# Nanobody edits against a bacterial LysR substrate-binding domain-containing protein

The target is a bacterial LysR substrate-binding domain-containing protein.

Target sequence: MGITTDYSLTDIVSSEYDAGVRRGRLVSQDMIAVRISPDIRMAVVSAPAYLRKRHAPKSPRELTLHACINLRLPTRGEFFTWTFRKGNQERRVKVEGQLVFNTLSSVVAAATDGFGLAYVPYDLVARQLERGSLVEVLADWKQTFEGYHLYYPHRRHPTPAFSLVLEALRARS

Starting nanobody, numbered sequentially along the chain: QVQLQESGGGLVQAGGSLRLSCAASGNILSLNAMGWYRQAPGKEREFVAAINSNGITLYADSVKGRFTISRDNAKNTVYLQMNSLKPEDTAVYYCASLNASYWGQGTQVTVSS

In silico complex, binder last:
């Protein structure tokens, strides 16, 4: 948890130093980017019981044949988009599941109870995967999102105060 | 190929109870999890409760402790027992198949204060 805290610190830094936060390291050549959170590996998971009567999906296209458990995002009411990468190929699948939750913990609980497939951060479910209460599908299509980066103009040198804020953000990642 | 038919809606005073039924027909062996959703005027449809083929249930926080979902596999029917009804529960209630995206036509529940 730290997303709210991270945004608060970002607002302070942005107002003083023309700085911003974005996911990924791609910035203009006159900006410096500093990682402030880890990369996020995504996983598609299901209880073994859900898969007992049906084949695991072999590609992201087959997700339309499955019950998919969706996360509704708070800002726009949109579902979190399921994205996949295999080699140079990237796929986005708009899954239409009838079961929708506002929290990742509820999405994981529903998947663990065998209600369908869920698209969640791997670290959130690593223990369930190790224990076998969840299994991963589409592992050959795993997507990893780059962590958040703080960016600021490299033509400005960090002050001691700015440096302390950067260290605080990195220590929490 | 699956038809879902809701019944049991109506007008009830706050604090009252209703029992909704959802009868399934057609190629019902393809069904796994069934659920109830509701949509109030001007709002998006929201999840209420679900039950899978193993009898495990899920509930929205707003209805936990007041609503009970159950199923009768011999009758191919899913029920929603709604107790301690509040005016905020007023909505059209829809039965749905969670894995195959089949929907019923909806039944109106109106809770008066």
């Amino acid at each position: 948890m730290g997303i709210t805290t991270d945004y608060s610190l970002t607002d302070i830094v942005s107002s003083e130093y023309d700085a911003g936060v974005r996911r990924g390291r791609l910035v203009s050549q006159d900006m410096i980017a500093v990682r402030i959170s880890p990369d996020i590996r995504m996983a598609v998971v299901s209880a073994p019981a859900y898969l007992r009567k049906r084949h695991a999906p072999k590609s992201p296209r087959e997700l339309t044949l499955h019950a998919c458990i969706n996360l509704r995002l708070p800002t726009r009411g949109e579902f979190f988009t399921w994205t996949f990468r295999k080699g140079n190929q990237e796929r986005r699948v708009k899954v239409e599941g009838q079961l929708v939750f506002n929290t990742l913990s509820s999405v994981v609980a529903a998947a663990t109870d065998g209600f369908g497939l869920a698209y969640v951060p791997y670290d959130l479910v690593a223990r369930q995967l190790e224990r076998g209460s969840l299994v991963e599908v589409l592992a050959d299509w795993k997507q990893t999102f780059e962590g958040y980066h703080l960016y600021y103009p490299h033509r400005r040198h960090p002050t001691p105060a700015f440096s302390l804020v950067l260290e605080a953000l990195r220590a929490r990642s | 190929q699956v038809q879902l038919q809701e019944s049991g809606g109506g007008l009830v005073q706050a604090g009252g109870s209703l029992r909704l039924s959802c009868a399934a027909s057609g190629n019902i062996l393809s069904l796994n999890a069934m659920g109830w959703y509701r949509q109030a005027p001007g709002k998006e449809r929201e999840f209420v409760a679900a039950i899978n083929s193993n009898g495990i249930t899920l509930y929205a926080d707003s209805v936990k402790g007041r609503f009970t979902i159950s199923r009768d596999n011999a009758k191919n029917t899913v029920y929603l027992q709604m107790n301690s009804l509040k005016p905020e529960d007023t909505a059209v209630y829809y039965c749905a198949s969670l894995n195959a995206s089949y929907w019923g036509q909806g039944t109106q529940v109106t809770v008066s204060s």

All structures and effects on binding described here come from computational prediction, not from laboratory measurement.

## 1. Position 31

The first mutant has aspartate in place of the binder's Leu31, a CDR1 residue with no lasting target contact. Predicted binding is stronger, and this becomes the best design so far. Asp31 hydrogen-bonds to target Arg54 through its backbone, so the gain may owe more to how the loop sits without leucine than to the added charge.

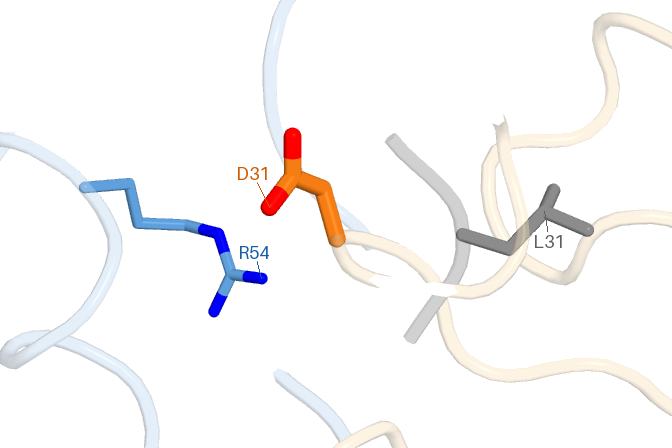
Aspartate (orange) in place of Leu31 (gray), with target Arg54 (blue). Only one of the repeated predictions is pictured each time, with dashes for its possible hydrogen bonds; a bond that most other predictions lack is treated as absent in the text.

## 2. Positions 30 and 100

Alanine replaces Ser30, whose backbone hydrogen-bonds to target Lys53, and lysine replaces Ala100, which rests against target Gln98 from CDR3. Expected affinity is about the same, and neither edit is kept. Both new residues only graze those partners, suggesting that the original contacts contribute little.

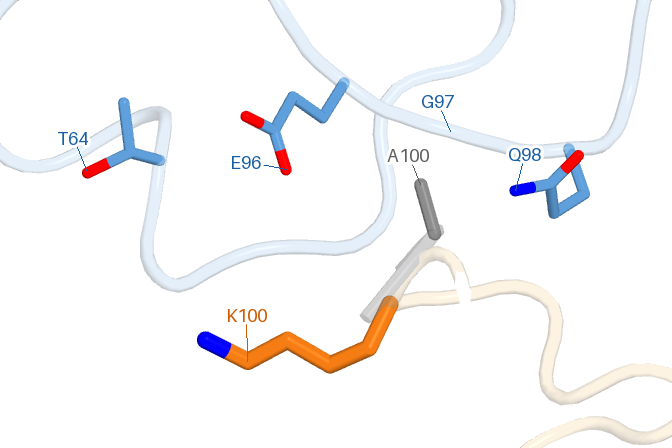
Lysine in place of Ala100, with target Thr64, Glu96, Gly97 and Gln98.

## 3. Position 99

Threonine takes the place of Asn99, a CDR3 residue in faint contact with target His66 and Ala67. Predicted binding hardly changes, so asparagine stays. Thr99 merely brushes Ala67, apparently exchanging one marginal contact for another.

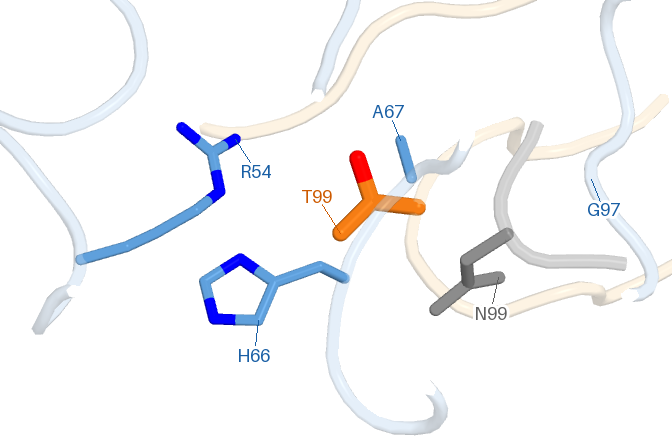
Threonine in place of Asn99, with target Arg54, His66, Ala67 and Gly97.

## 4. Positions 52 and 100

This mutant carries histidine in place of Asn52 and lysine in place of Ala100. Asn52, in CDR2, hydrogen-bonds to the backbone of target Asp113 and lies against target Phe115, while Ala100 meets target Gln98. The pair is predicted to impair binding severely and is discarded. The binder can no longer be placed reliably on the target. Since Lys100 is tolerated in mutant 2, the likelier cause is histidine, whose ring may not fit where the amide does.

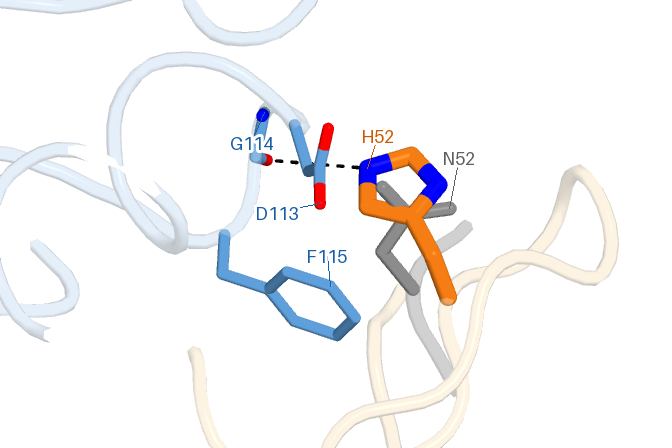
Histidine in place of Asn52, with target Asp113, Gly114 and Phe115.

## 5. Position 56

Proline replaces Ile56, a CDR2 residue lying against target Asp113 and Phe115. Expected affinity holds level, and isoleucine is retained. Pro56 keeps only the Asp113 contact, but binder Asn52 gains a hydrogen bond to the backbone of target Gly114, and binder Leu58 reaches target Ala110. These shifts may offset one another.

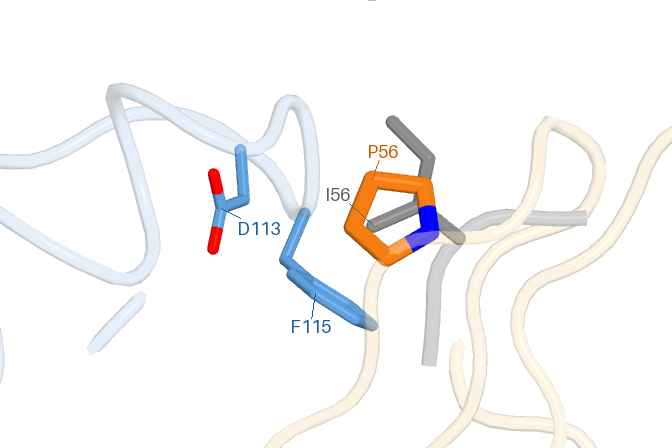
Proline in place of Ile56, with target Asp113 and Phe115.

## 6. Position 30

Glycine stands in place of Ser30, whose backbone bonds to target Lys53. With predicted binding essentially unchanged, the edit is set aside. Gly30 makes no persistent target contact, which again suggests that this hydrogen bond is dispensable.

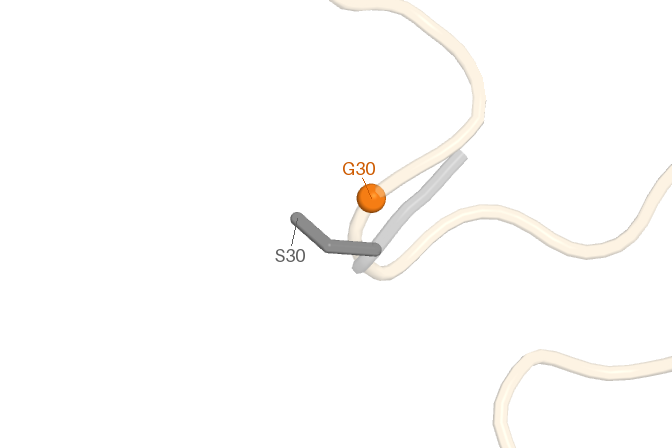
Glycine in place of the binder's Ser30.

## 7. Position 50

Tryptophan replaces Ala50, whose methyl group in CDR2 sits against target Phe115. The edit is expected to reduce affinity sharply and is dropped. No dependable model of the complex emerges. The space beside Phe115 probably admits a methyl group but not an indole ring.

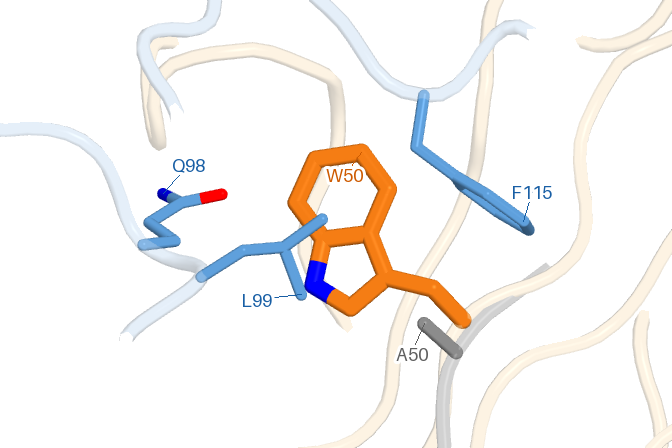
Tryptophan in place of Ala50, with target Gln98, Leu99 and Phe115.

## 8. Positions 50 and 56

Here leucine replaces Ala50 and valine replaces Ile56. Both old residues contact target Phe115, and Ile56 also meets target Asp113. Predicted binding is far weaker, and neither edit is carried forward. The binder's placement is too uncertain to assign contacts. Although the edits are not separated, crowding at position 50 seems likeliest, given the results with tryptophan there and proline at 56.

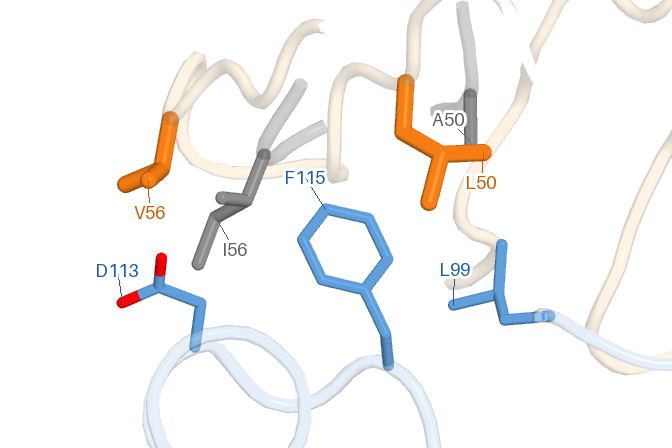
Leucine in place of Ala50 and valine in place of Ile56, with target Leu99, Asp113 and Phe115.

## 9. Position 56

This mutant has tyrosine in place of Ile56, against target Asp113 and Phe115. Little changes in predicted binding, so isoleucine remains. Tyr56 touches the same residues, implying that there is room for a ring here but no reward for it.

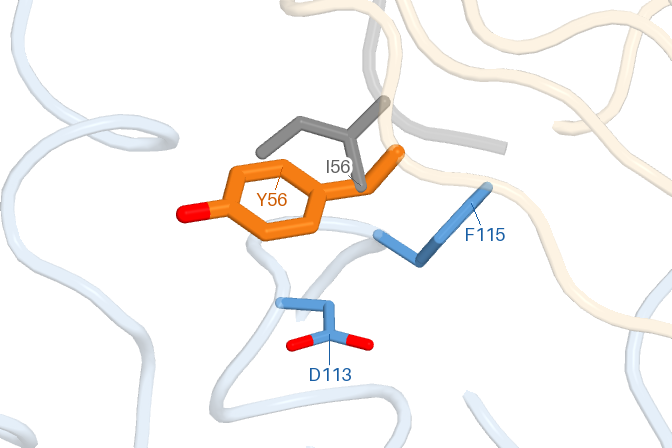
Tyrosine in place of Ile56, with target Asp113 and Phe115.

## 10. Position 52

Aspartate replaces Asn52, which bonds to the backbone of target Asp113 and contacts target Phe115. The edit is predicted to impair binding greatly and is rejected. The complex has no well-defined arrangement. Aspartate resembles asparagine in shape, but its carboxylate cannot donate a hydrogen bond to a backbone carbonyl and may also be repelled by Asp113. Together with the histidine result, this suggests a need for a compact, neutral donor.

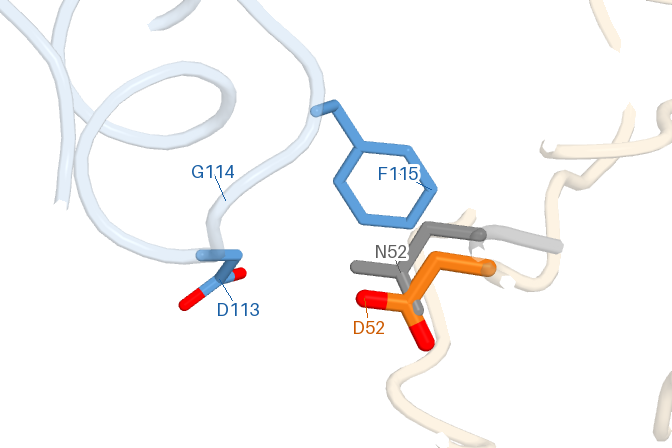
Aspartate in place of Asn52, with target Asp113, Gly114 and Phe115.

## 11. Positions 54 and 100

Aspartate takes the place of Asn54, a CDR2 residue that skims target Ala49 and Lys53, and glycine replaces Ala100, next to target Gln98. The combination is expected to enhance affinity, and both edits join Asp31 in the best design so far. Asp54 forms a salt bridge with target Arg52, while Gly100 scarcely reaches Gln98. An acid suits this basic stretch of the target, making the salt bridge a plausible explanation, though neither edit is tested alone.

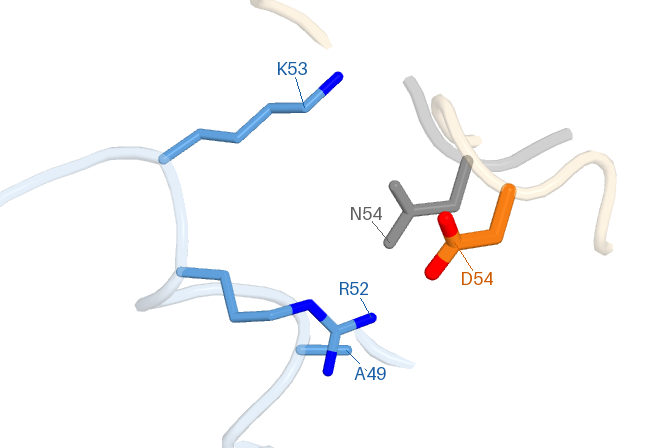
Aspartate in place of Asn54, with target Ala49, Arg52 and Lys53.

## 12. Positions 31 and 56

Glycine replaces Asp31, whose backbone bonds to target Arg54, and valine replaces Ile56, beside target Asp113 and Phe115. Predicted binding is comparable, leaving the best design so far unaltered. Both new residues preserve those contacts. That glycine suffices supports the idea that position 31 acts through its backbone.

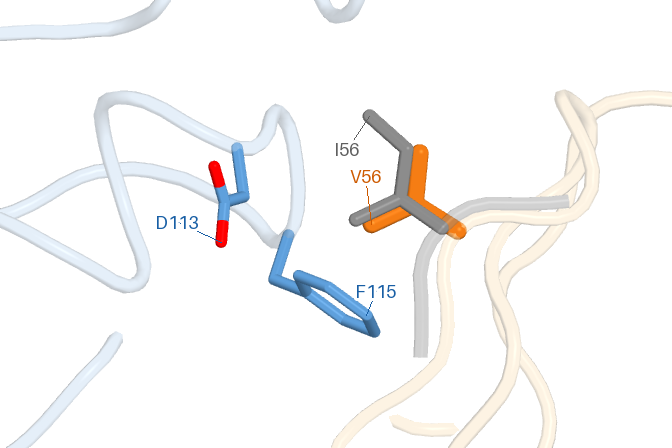
Valine in place of Ile56, with target Asp113 and Phe115.

## 13. Position 32

Valine stands in place of Asn32, a CDR1 residue lightly touching target Arg54. Predicted binding is weaker, so asparagine stays. Val32 has no stable target contact. Binder Ala33 settles against target Phe115, while binder Asn99 loses its contact with target Ala67. The branched side chain may shift the neighbouring loops, but the contacts do not clearly explain the loss.

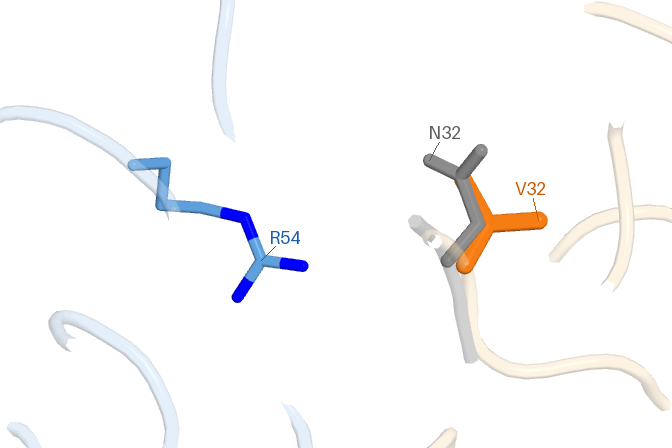
Valine in place of Asn32, with target Arg54.

## 14. Position 33

Proline replaces Ala33, a CDR1 residue that only brushes target Phe115 in the best design so far. The edit is predicted to improve binding greatly and is carried forward. Pro33 nestles against target Tyr50, Ala67 and Phe115. Binder Asn99 also gains a hydrogen bond to the backbone of target Leu65, although binder Leu98 loses contact with Phe115. The nonpolar ring probably fills a hydrophobic recess that alanine leaves open, and it may stiffen the loop as well.

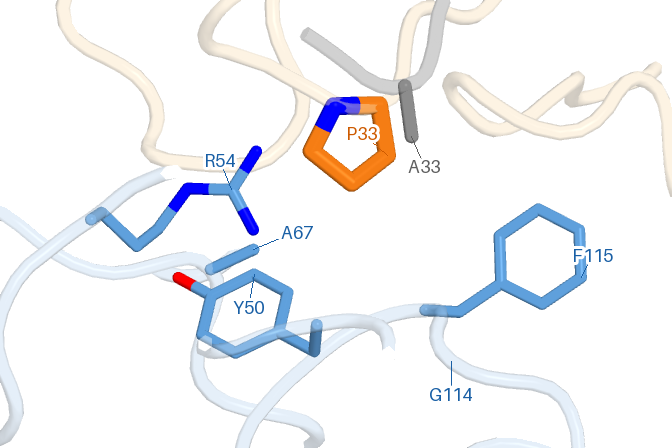
Proline in place of Ala33, with target Tyr50, Arg54, Ala67, Gly114 and Phe115.

## 15. Position 99

This mutant has arginine in place of Asn99, which now bonds to the backbone of target Leu65 and lies against target His66 and Ala67. The edit is expected to reduce affinity substantially and is not kept. Arg99 retains Leu65 and His66 as partners but brings its positive charge close to target Arg54. Binder Pro33 loses target Tyr50 and Ala67, and the backbone hydrogen bond between binder Leu98 and target Gln98 disappears. Repulsion and added bulk probably pry this region apart.

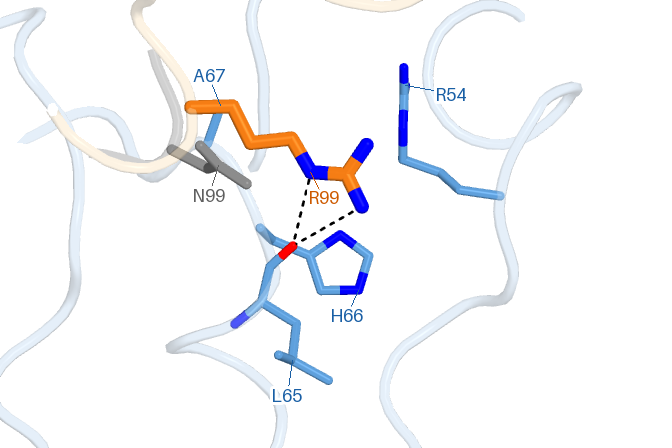
Arginine in place of Asn99, with target Arg54, Leu65, His66 and Ala67.

## 16. Position 30

Glutamine replaces Ser30, now in only slight contact with target Lys53 and Arg54. Expected affinity stays much the same, and serine is retained. Gln30 just grazes Lys53, consistent with a peripheral position that also tolerates alanine and glycine.

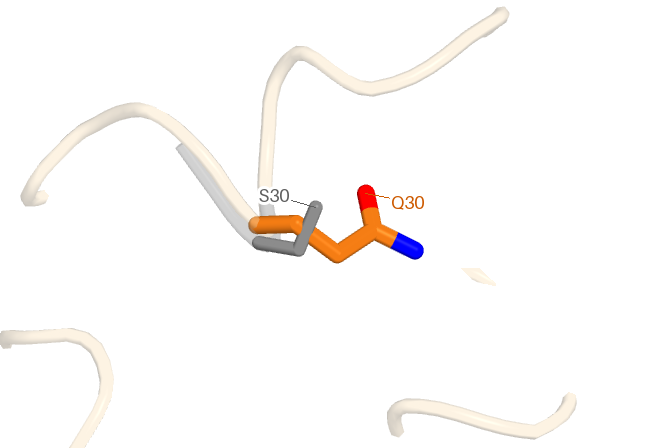
Glutamine in place of the binder's Ser30.

## The resulting design and what the predictions favor

The best design overall is mutant 14, which carries Asp31, Pro33, Asp54 and Gly100. Its predicted binding is far stronger than that of the starting nanobody, and its interface is modelled with confidence.

Final sequence: QVQLQESGGGLVQAGGSLRLSCAASGNILSDNPMGWYRQAPGKEREFVAAINSDGITLYADSVKGRFTISRDNAKNTVYLQMNSLKPEDTAVYYCASLNGSYWGQGTQVTVSS

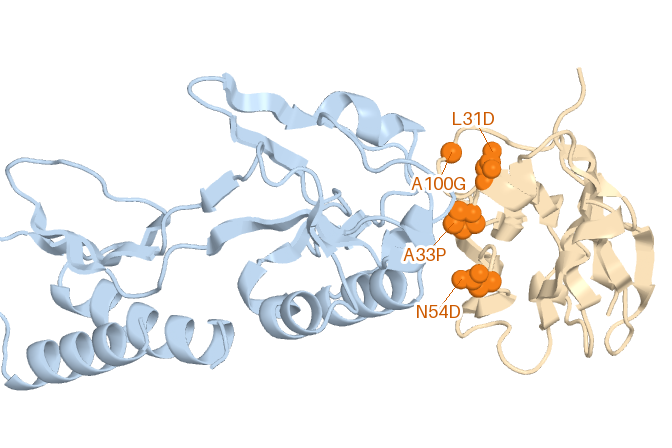
The final complex, with the target pale blue, the binder pale orange and side chains that differ from the start as orange spheres.

The predictions favor a close fit around target Phe115: proline at binder position 33, a small side chain such as alanine at 50, and asparagine at 52 to bond to the backbone of target Asp113. Alongside, binder Tyr37, Phe47, Leu58, Leu98 and Trp103 cover target Gln98 and Leu99 with aromatic and aliphatic groups, and Tyr37 and Leu98 hydrogen-bond to the Gln98 backbone. No mutant alters these residues, so their importance is inferred from contacts alone.

Near the target's basic Arg52 to Arg54 stretch, an acid at binder position 54 appears useful, although its predicted gain comes together with Gly100. Position 31 bonds to target Arg54 with either aspartate or glycine, and position 99 suits a small, neutral polar residue, with asparagine reaching the backbone of target Leu65. Positions 30 and 56 tolerate varied side chains.

The predictions disfavor bulk at binder position 50, aspartate and probably histidine at 52, valine at 32, and a long, positively charged side chain at 99.